# Edits to a minibinder against ubiquitin-conjugating enzyme E2 2

The target is ubiquitin-conjugating enzyme E2 2 from flowering plants (Mesangiospermae).

Target sequence: MSTPARKRLMRDFKRLQQDPPAGISGAPQDNNIMLWNAVIFGPDDTPWDGGTFKLSLQFSEDYPNKPPTVRFVSRMFHPNIYADGSICLDILQNQWSPIYDVAAILTSIQSLLCDPNPNSPANSEAARMFSESKREYNRRVREVVEQSWTAD

Starting binder sequence: RSRLAEVAELFSKILKRHNDNSLFMAKGMYLHAAKQLRKNRGTPRFRRILAFLRKELREAYDAVEAFKAEHPDFEEEARELLEAIEEALEVAAR

Predicted starting complex, target first:
Amino acid sequence: MSTPARKRLMRDFKRLQQDPPAGISGAPQDNNIMLWNAVIFGPDDTPWDGGTFKLSLQFSEDYPNKPPTVRFVSRMFHPNIYADGSICLDILQNQWSPIYDVAAILTSIQSLLCDPNPNSPANSEAARMFSESKREYNRRVREVVEQSWTAD
Amino acid sequence: RSRLAEVAELFSKILKRHNDNSLFMAKGMYLHAAKQLRKNRGTPRFRRILAFLRKELREAYDAVEAFKAEHPDFEEEARELLEAIEEALEVAAR
Repeated sequence: MSTPARKRLMRDFKRLQQDPPAGISGAPQDNNIMLWNAVIFGPDDTPWDGGTFKLSLQFSEDYPNKPPTVRFVSRMFHPNIYADGSICLDILQNQWSPIYDVAAILTSIQSLLCDPNPNSPANSEAARMFSESKREYNRRVREVVEQSWTAD
Repeated sequence: RSRLAEVAELFSKILKRHNDNSLFMAKGMYLHAAKQLRKNRGTPRFRRILAFLRKELREAYDAVEAFKAEHPDFEEEARELLEAIEEALEVAAR
């Protein structure tokens, strides 16, 4: 039996197929509309360029009234991304709105890659490098980009 | 025009008729890898990106095989795509 959350997720997937935002993709795992695989490609002309960053999204039956749990599966190095891949981003927490769909979530996370929020540090080493040595920070980001091509 | 472009076209032919989650993701990953290979021709990263493309092509092959097994009405289209993927893998191995 289809629930409101499942109907909304089918609509979200159809939109991703018909009108995909640049540099993101996502689909439900087979036989589980509540668990998605997604990918964010690093934006062109940034240190993230070429990166293939995999995520998982776990929805509840309260979606879209509650946000999904979103984690990077790929290893990341970013001020607002925890070592376990969880993401410090306001729209996934207290600034969530039911109007956000999967495309909006992934687009917001992609934007976060290039615009770290200094008020939400999740990785103190990355936050320090970002503020104190952008050259070293960008070098570490490029290492993560290359790791994204070989990680399973 | 190239084997890489042919793979993308054959994915699209199937996906226009049948919405398969694994094939949709495989096409996206493949297109990204192919783009990165073109952008990095003649650079130190080229060989690593070629290996990345080979990995994505192999994963795409497995997804198309599973799809073909579940959808006999797409047998011909899936065979064409599998053949195109195999040819692309041979090119990428050089």

Every structure and binding outcome described here is computed rather than measured.

## Contacts with the target's strands and Trp149

The first variant puts phenylalanine in place of Met29, a residue of the binder's second helix that lies against the target's Val39, Phe41 and Thr52. It is expected to be a stronger binder than the starting design, and the edit is carried forward. Phe29 keeps the contacts with Val39 and Phe41, while the binder's Phe24 gains the target's Leu16, Pro20 and Gly26. A rigid aromatic ring probably suits this hydrophobic strand surface better than flexible methionine does.

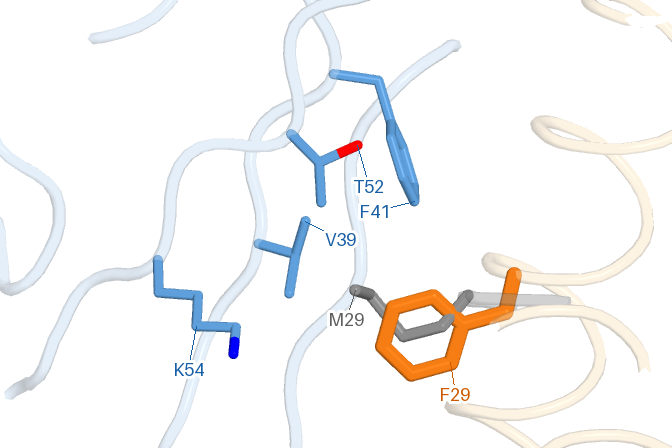
Phenylalanine (orange) in place of Met29 (gray), with the target's Val39, Phe41, Thr52 and Lys54 in blue. Each close-up shows one of several predicted models, with close polar atoms joined by dashes; only those that persist from model to model count as bonds in the text.

The next variant has asparagine in place of Asp20, a loop residue whose backbone hydrogen-bonds to the target's Gln17, and histidine in place of Phe52, which reaches from the third helix to the target's Thr52 and Trp149. A stronger binder is expected, and this becomes the best design so far. Asn20 keeps the backbone bond, and His52 retains both neighbors while adding a hydrogen bond to Thr52. A ring that can also pair with a hydroxyl may fit better here, although removing the loop's negative charge could contribute too.

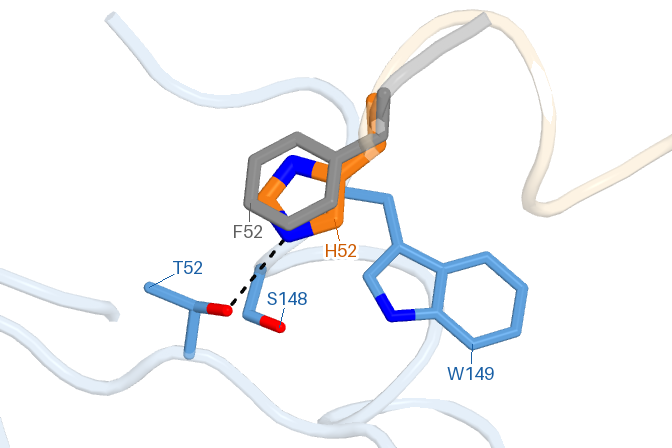
Histidine in place of Phe52, beside the target's Thr52, Ser148 and Trp149.

Also in the third helix, tyrosine in place of Arg45 is paired with histidine in place of Arg48. Both arginines rest on the target's Trp149; the first hydrogen-bonds to the backbone of its Asp49, and the second forms a salt bridge with its Glu146. The variant is expected to be a much weaker binder and is set aside. Tyr45 preserves the old contacts, but His48 only grazes its partners. Lost reach at position 48 may matter, though it cannot be separated from the effect of the tyrosine.

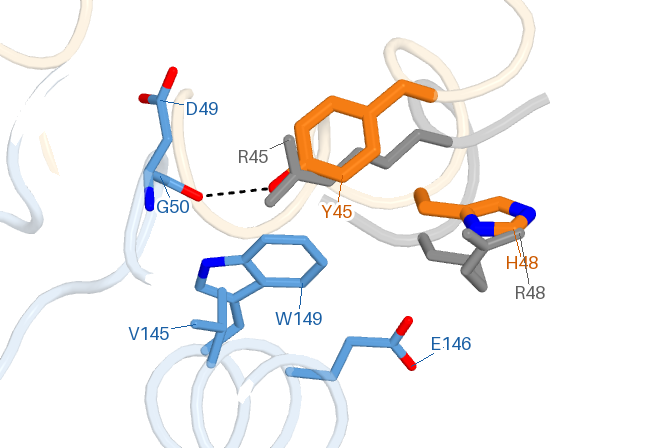
Tyrosine in place of Arg45 and histidine in place of Arg48, near the target's Asp49, Glu146 and Trp149.

## The Gln17 region and the surface around Gly50

Serine in place of Asn19 alters a loop residue that touches and hydrogen-bonds to the target's Gln17. It comes with arginine in place of Lys27, which just reaches the target's Pro20 from the second helix. Together they are expected to make a stronger binder, and both are kept. Ser19 maintains the hydrogen bond, Arg27 settles against Pro20, and the binder's Leu15 now meets Gln17. The smaller serine may let the first helix approach, while arginine may offer proline a broader surface; neither edit is tested alone.

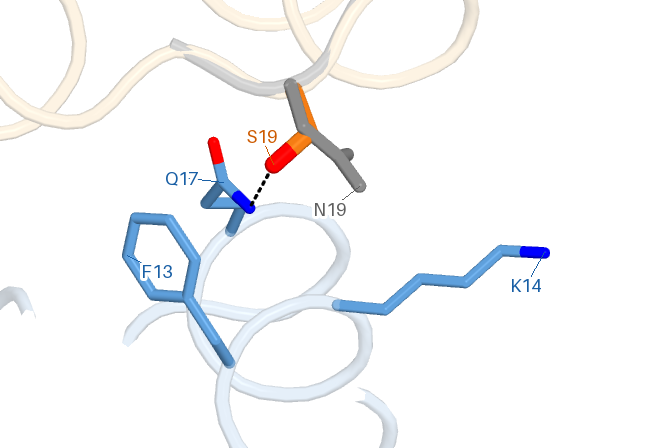
Serine in place of Asn19, with the target's Phe13, Lys14 and Gln17.

Another variant combines tyrosine in place of Asn20, whose backbone bonds to the target's Gln17, with leucine in place of Ile49, a third-helix neighbor of the target's Trp149. Compared with the best design so far, it is expected to be a far weaker binder. Both positions keep their contacts, but the binder's Gln36 slips off the target's Gly50, and its Arg48 no longer lies against the target's Glu146. Leucine's different branching might shift the helices, though the contacts do not account for so large a loss.

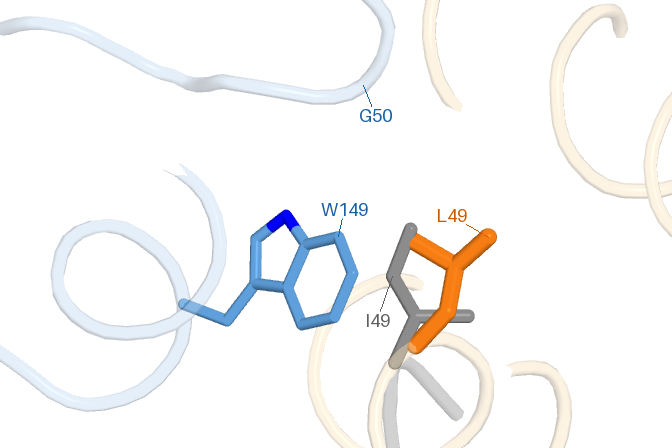
Leucine in place of Ile49, next to the target's Gly50 and Trp149.

In the second helix, tyrosine in place of Phe24 accompanies asparagine in place of Gln36. The phenylalanine nestles among the target's Phe13, Leu16, Gln17, Pro20 and Ser25, while the glutamine hydrogen-bonds to its Asp49 and touches its Gly50. The expected result is a much weaker binder, so neither edit is retained. Tyr24 bonds to the backbone of Leu16 but loses Pro20 and Ser25, and the shorter Asn36 loses the bond to Asp49. The added hydroxyl may displace a well-seated ring, although either edit could be responsible.

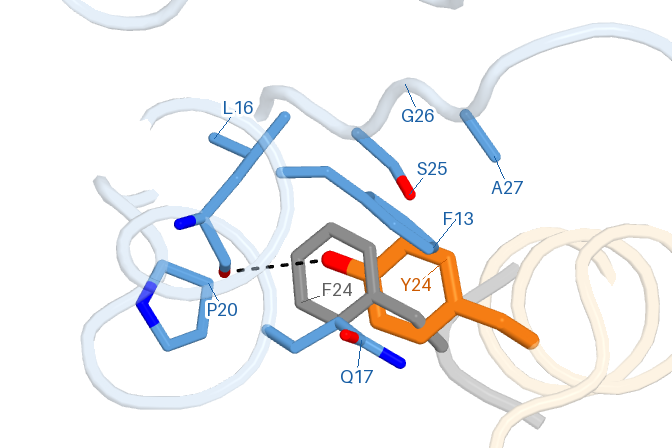
Tyrosine in place of Phe24, among the target's Phe13, Leu16, Gln17, Pro20 and Ser25.

## The acidic residues Asp44, Asp49 and Glu146

Alanine in place of Lys35 and aspartate in place of Arg48 change residues that form salt bridges with the target's Asp44 and Glu146, respectively. This variant is expected to bind about as well as the best design so far, which stays as it is. Ala35 has no steady partner, and Asp48 sits near the like charge of Glu146. These bridges therefore seem dispensable, or else are offset as the binder's Lys39 leans on the target's Asp49 and its His52 bonds to the backbone of the target's Trp149.

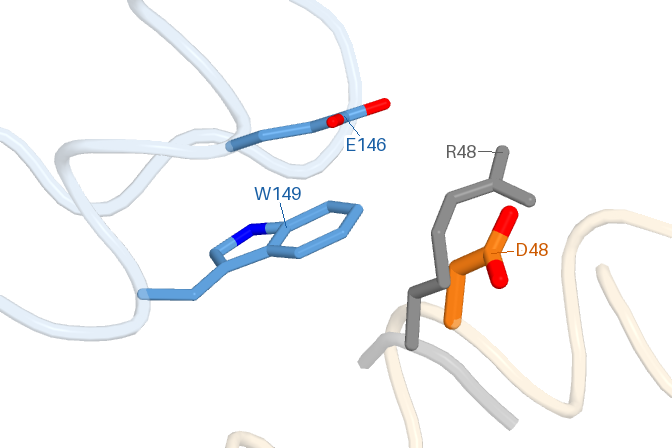
Aspartate in place of Arg48, with the target's Glu146 and Trp149.

A single edit follows, lysine in place of Arg48, the binder's partner for the target's Glu146. It is expected to give a weaker binder and is dropped. Lys48 keeps the salt bridge and also touches the target's Trp149, while the binder's distant Phe24 loses the target's Ser25. The local contacts do not explain the decline. Since the aspartate variant holds level, charge alone seems a poor guide to this position.

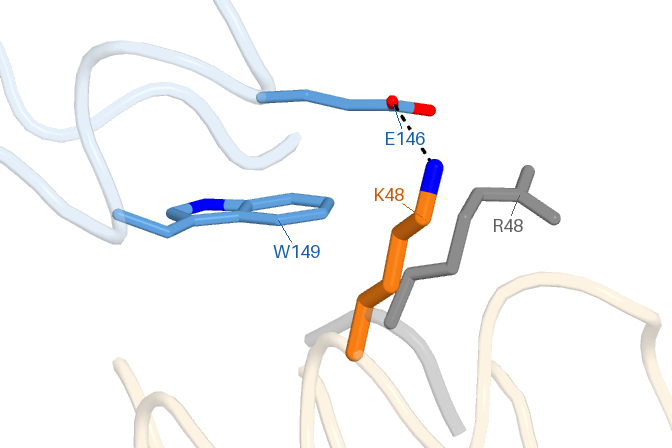
Lysine in place of Arg48, facing the target's Glu146 and Trp149.

The next pairing is isoleucine in place of Gln36 and proline in place of Arg45. Both original residues hydrogen-bond to the target's Asp49, and they lie against its Gly50 and Trp149, respectively. The variant is expected to be a weaker binder than the best design so far. Ile36 only brushes Gly50, and Pro45 makes no lasting contact. Neither new side chain can donate a hydrogen bond, so a looser hold on the Asp49 loop is a plausible cause.

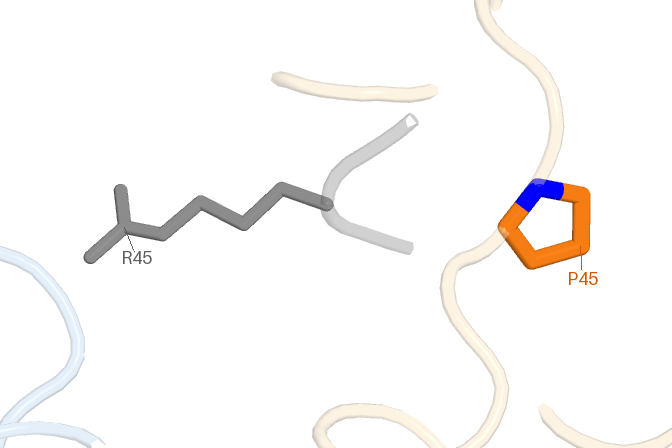
Proline in place of Arg45, with the earlier binder laid onto the new pose and no target residue near enough to draw.

## The strand surface and the target's C-terminus

Isoleucine in place of Phe29 changes the residue covering the target's Val39 and Phe41, while lysine in place of Glu56 changes a third-helix residue hydrogen-bonded to its Thr52. A far weaker binder is expected, and the edits are discarded. Ile29 scarcely reaches Phe41, and Lys56 brings a positive charge close to the target's Lys54. Poorer hydrophobic coverage and charge repulsion are both likely costs, in unknown proportion.

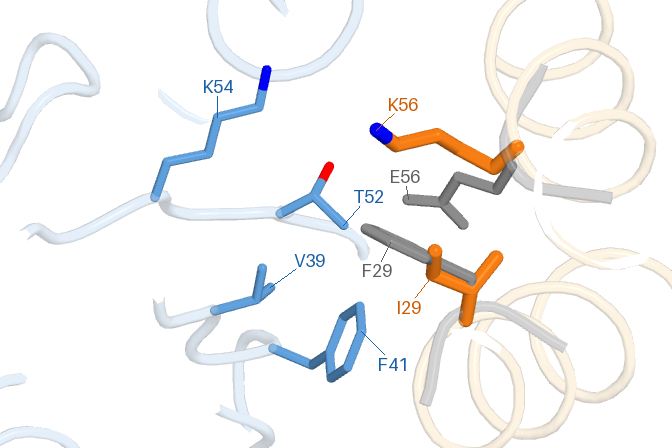
Isoleucine in place of Phe29 and lysine in place of Glu56, with the target's Val39, Phe41, Thr52 and Lys54.

Tyrosine in place of Lys55 is tried alone, at a third-helix position that forms a salt bridge with the target's terminal Asp152. This variant is expected to be a weaker binder, so lysine stays. Tyr55 lies against the target's Ala151 instead, and contact with that small side chain probably fails to make up for the lost charge pairing.

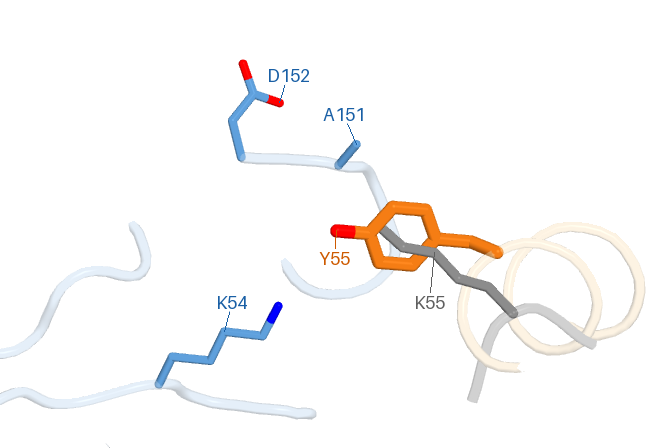
Tyrosine in place of Lys55, near the target's Lys54, Ala151 and Asp152.

## The binder's aromatic rings

Leucine in place of Asn20 is combined with isoleucine in place of Phe24. Both original residues contact the target's Gln17, and the ring also meets its Phe13, Leu16, Pro20 and Ser25. The variant is expected to be a much weaker binder than the best design so far. The prediction cannot place it reliably on the target, so there are no new contacts to interpret. Isoleucine may be too short to fill the ring's space, but the loop edit could also be at fault.

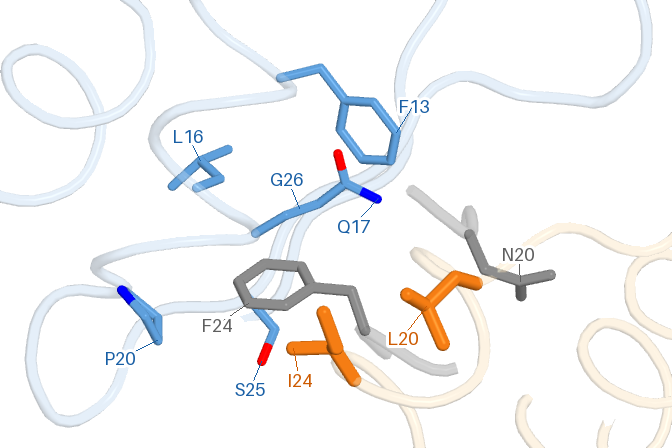
Isoleucine in place of Phe24 and leucine in place of Asn20, with the target's Phe13, Leu16, Gln17, Pro20 and Ser25.

Leucine in place of His32, which touches the target's Phe41 from the second helix, next accompanies leucine in place of Ile49, beside the target's Trp149. Again a far weaker binder is expected, and neither edit is kept. Each leucine retains its predecessor's partner, so the contacts offer little explanation. Both variants containing Leu49 fare badly, which casts suspicion on that edit without isolating it.

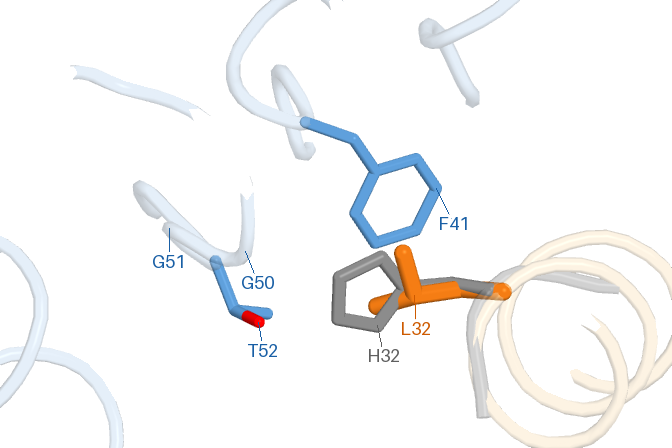
Leucine in place of His32, beside the target's Phe41, Gly50, Gly51 and Thr52.

Tryptophan in place of His52 enlarges the ring that hydrogen-bonds to the target's Thr52 and rests against its Trp149. By itself, this edit is expected to make a much weaker binder, and histidine is retained. Trp52 touches both residues but lacks the hydrogen bond. Contacts also rearrange far away, where the binder's Leu15 and Asn20 lose the target's Gln17 and its Ser22 gains a bond to the target's Asp30. This suggests that the bulky ring shifts the whole binder.

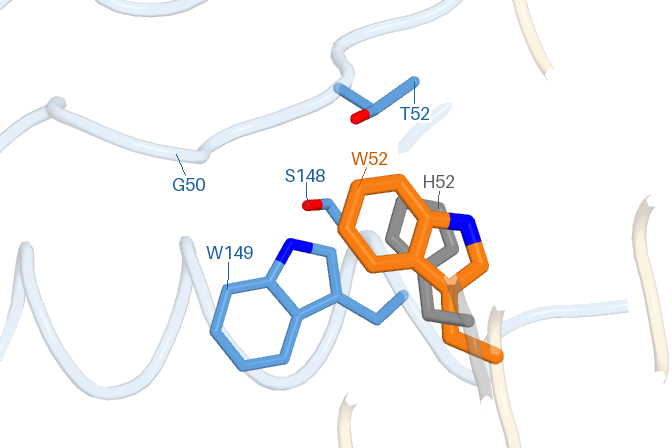
Tryptophan in place of His52, with the target's Gly50, Thr52, Ser148 and Trp149.

Phenylalanine in place of Arg27 and tyrosine in place of Phe29 alter the binder's contact with the target's Pro20 and with its Val39 and Phe41, respectively. Expected binding is essentially unchanged, and the edits are not adopted. Phe27 only skims Pro20, while Tyr29 keeps Phe41 but not Val39. An aromatic ring against Phe41 may be the main requirement at position 29, and close contact from position 27 appears optional.

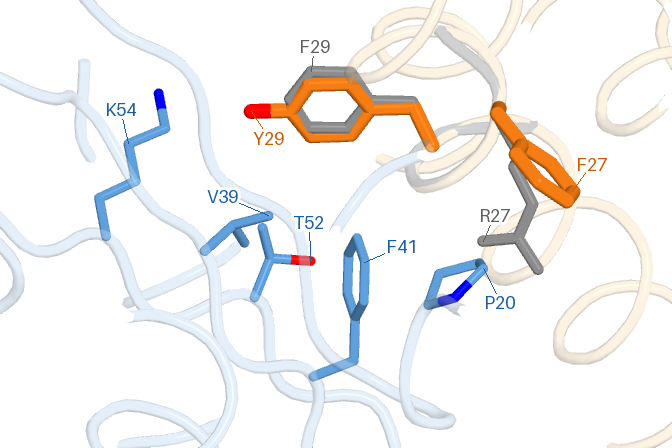
Tyrosine in place of Phe29 and phenylalanine in place of Arg27, with the target's Pro20, Val39 and Phe41.

Glutamine in place of Lys16, a first-helix residue at the fringe of the target's Gln18, comes with tyrosine in place of His32, the neighbor of its Phe41. The variant is expected to be about as strong a binder as the best design so far and does not replace it. Gln16 remains peripheral. Tyr32 keeps Phe41, reaches the target's Gly50 and Thr52, and bonds to the Gly50 backbone. The binder's Gln36 and Glu56, however, lose Gly50 and Thr52, respectively, so gains and losses may cancel.

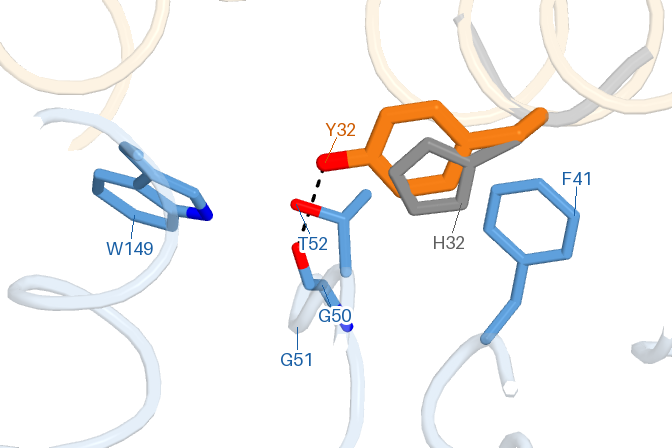
Tyrosine in place of His32, among the target's Phe41, Gly50, Gly51, Thr52 and Trp149.

## The interface as a whole

The best design overall comes from the fourth variant and is expected to be a much stronger binder than the starting design. It carries serine in place of Asn19, asparagine in place of Asp20, arginine in place of Lys27, phenylalanine in place of Met29 and histidine in place of Phe52, and its interface is predicted with confidence.

Final binder sequence: RSRLAEVAELFSKILKRHSNNSLFMARGFYLHAAKQLRKNRGTPRFRRILAHLRKELREAYDAVEAFKAEHPDFEEEARELLEAIEEALEVAAR

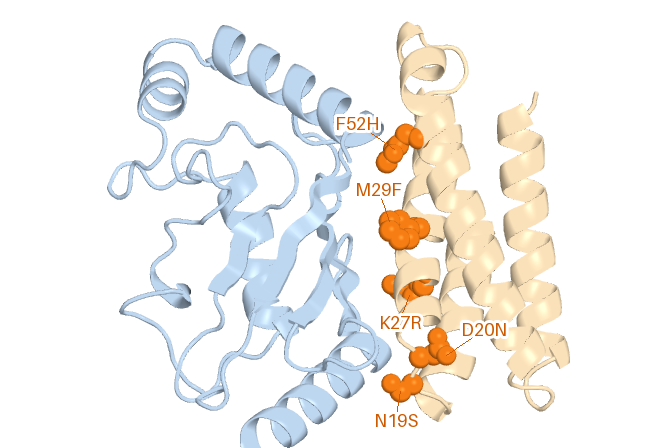
The final complex, with the target in pale blue, the binder in pale orange and the side chains that differ from the start as orange spheres.

The predictions favor a binder anchored by rings of the appropriate size. These are phenylalanine at position 24 among the target's Phe13, Leu16 and Pro20, phenylalanine or perhaps tyrosine at 29 over its Phe41, and a compact, hydrogen-bonding histidine at 52 against its Thr52 and Trp149. Of the retained edits, only Phe29 is shown to help on its own. Histidine or tyrosine at 32 and isoleucine at 49 are also favored, on the evidence of paired edits.

Around these anchors, the predictions favor serine and asparagine at binder positions 19 and 20 near the target's Gln17, long hydrogen-bond donors at 36 and 45 for its Asp49, and lysine at 55 for its Asp152. Arginine is preferred to lysine at 48, although the salt bridges from 35 and 48 can be given up together with little predicted change. The clearest things to avoid are tryptophan at 52, tyrosine at 55 and lysine at 48. With less certainty, the predictions also argue against tyrosine at 24, branched aliphatic side chains at 24, 29 or 32, leucine at 49, and a positive charge at 56 beside the target's Lys54.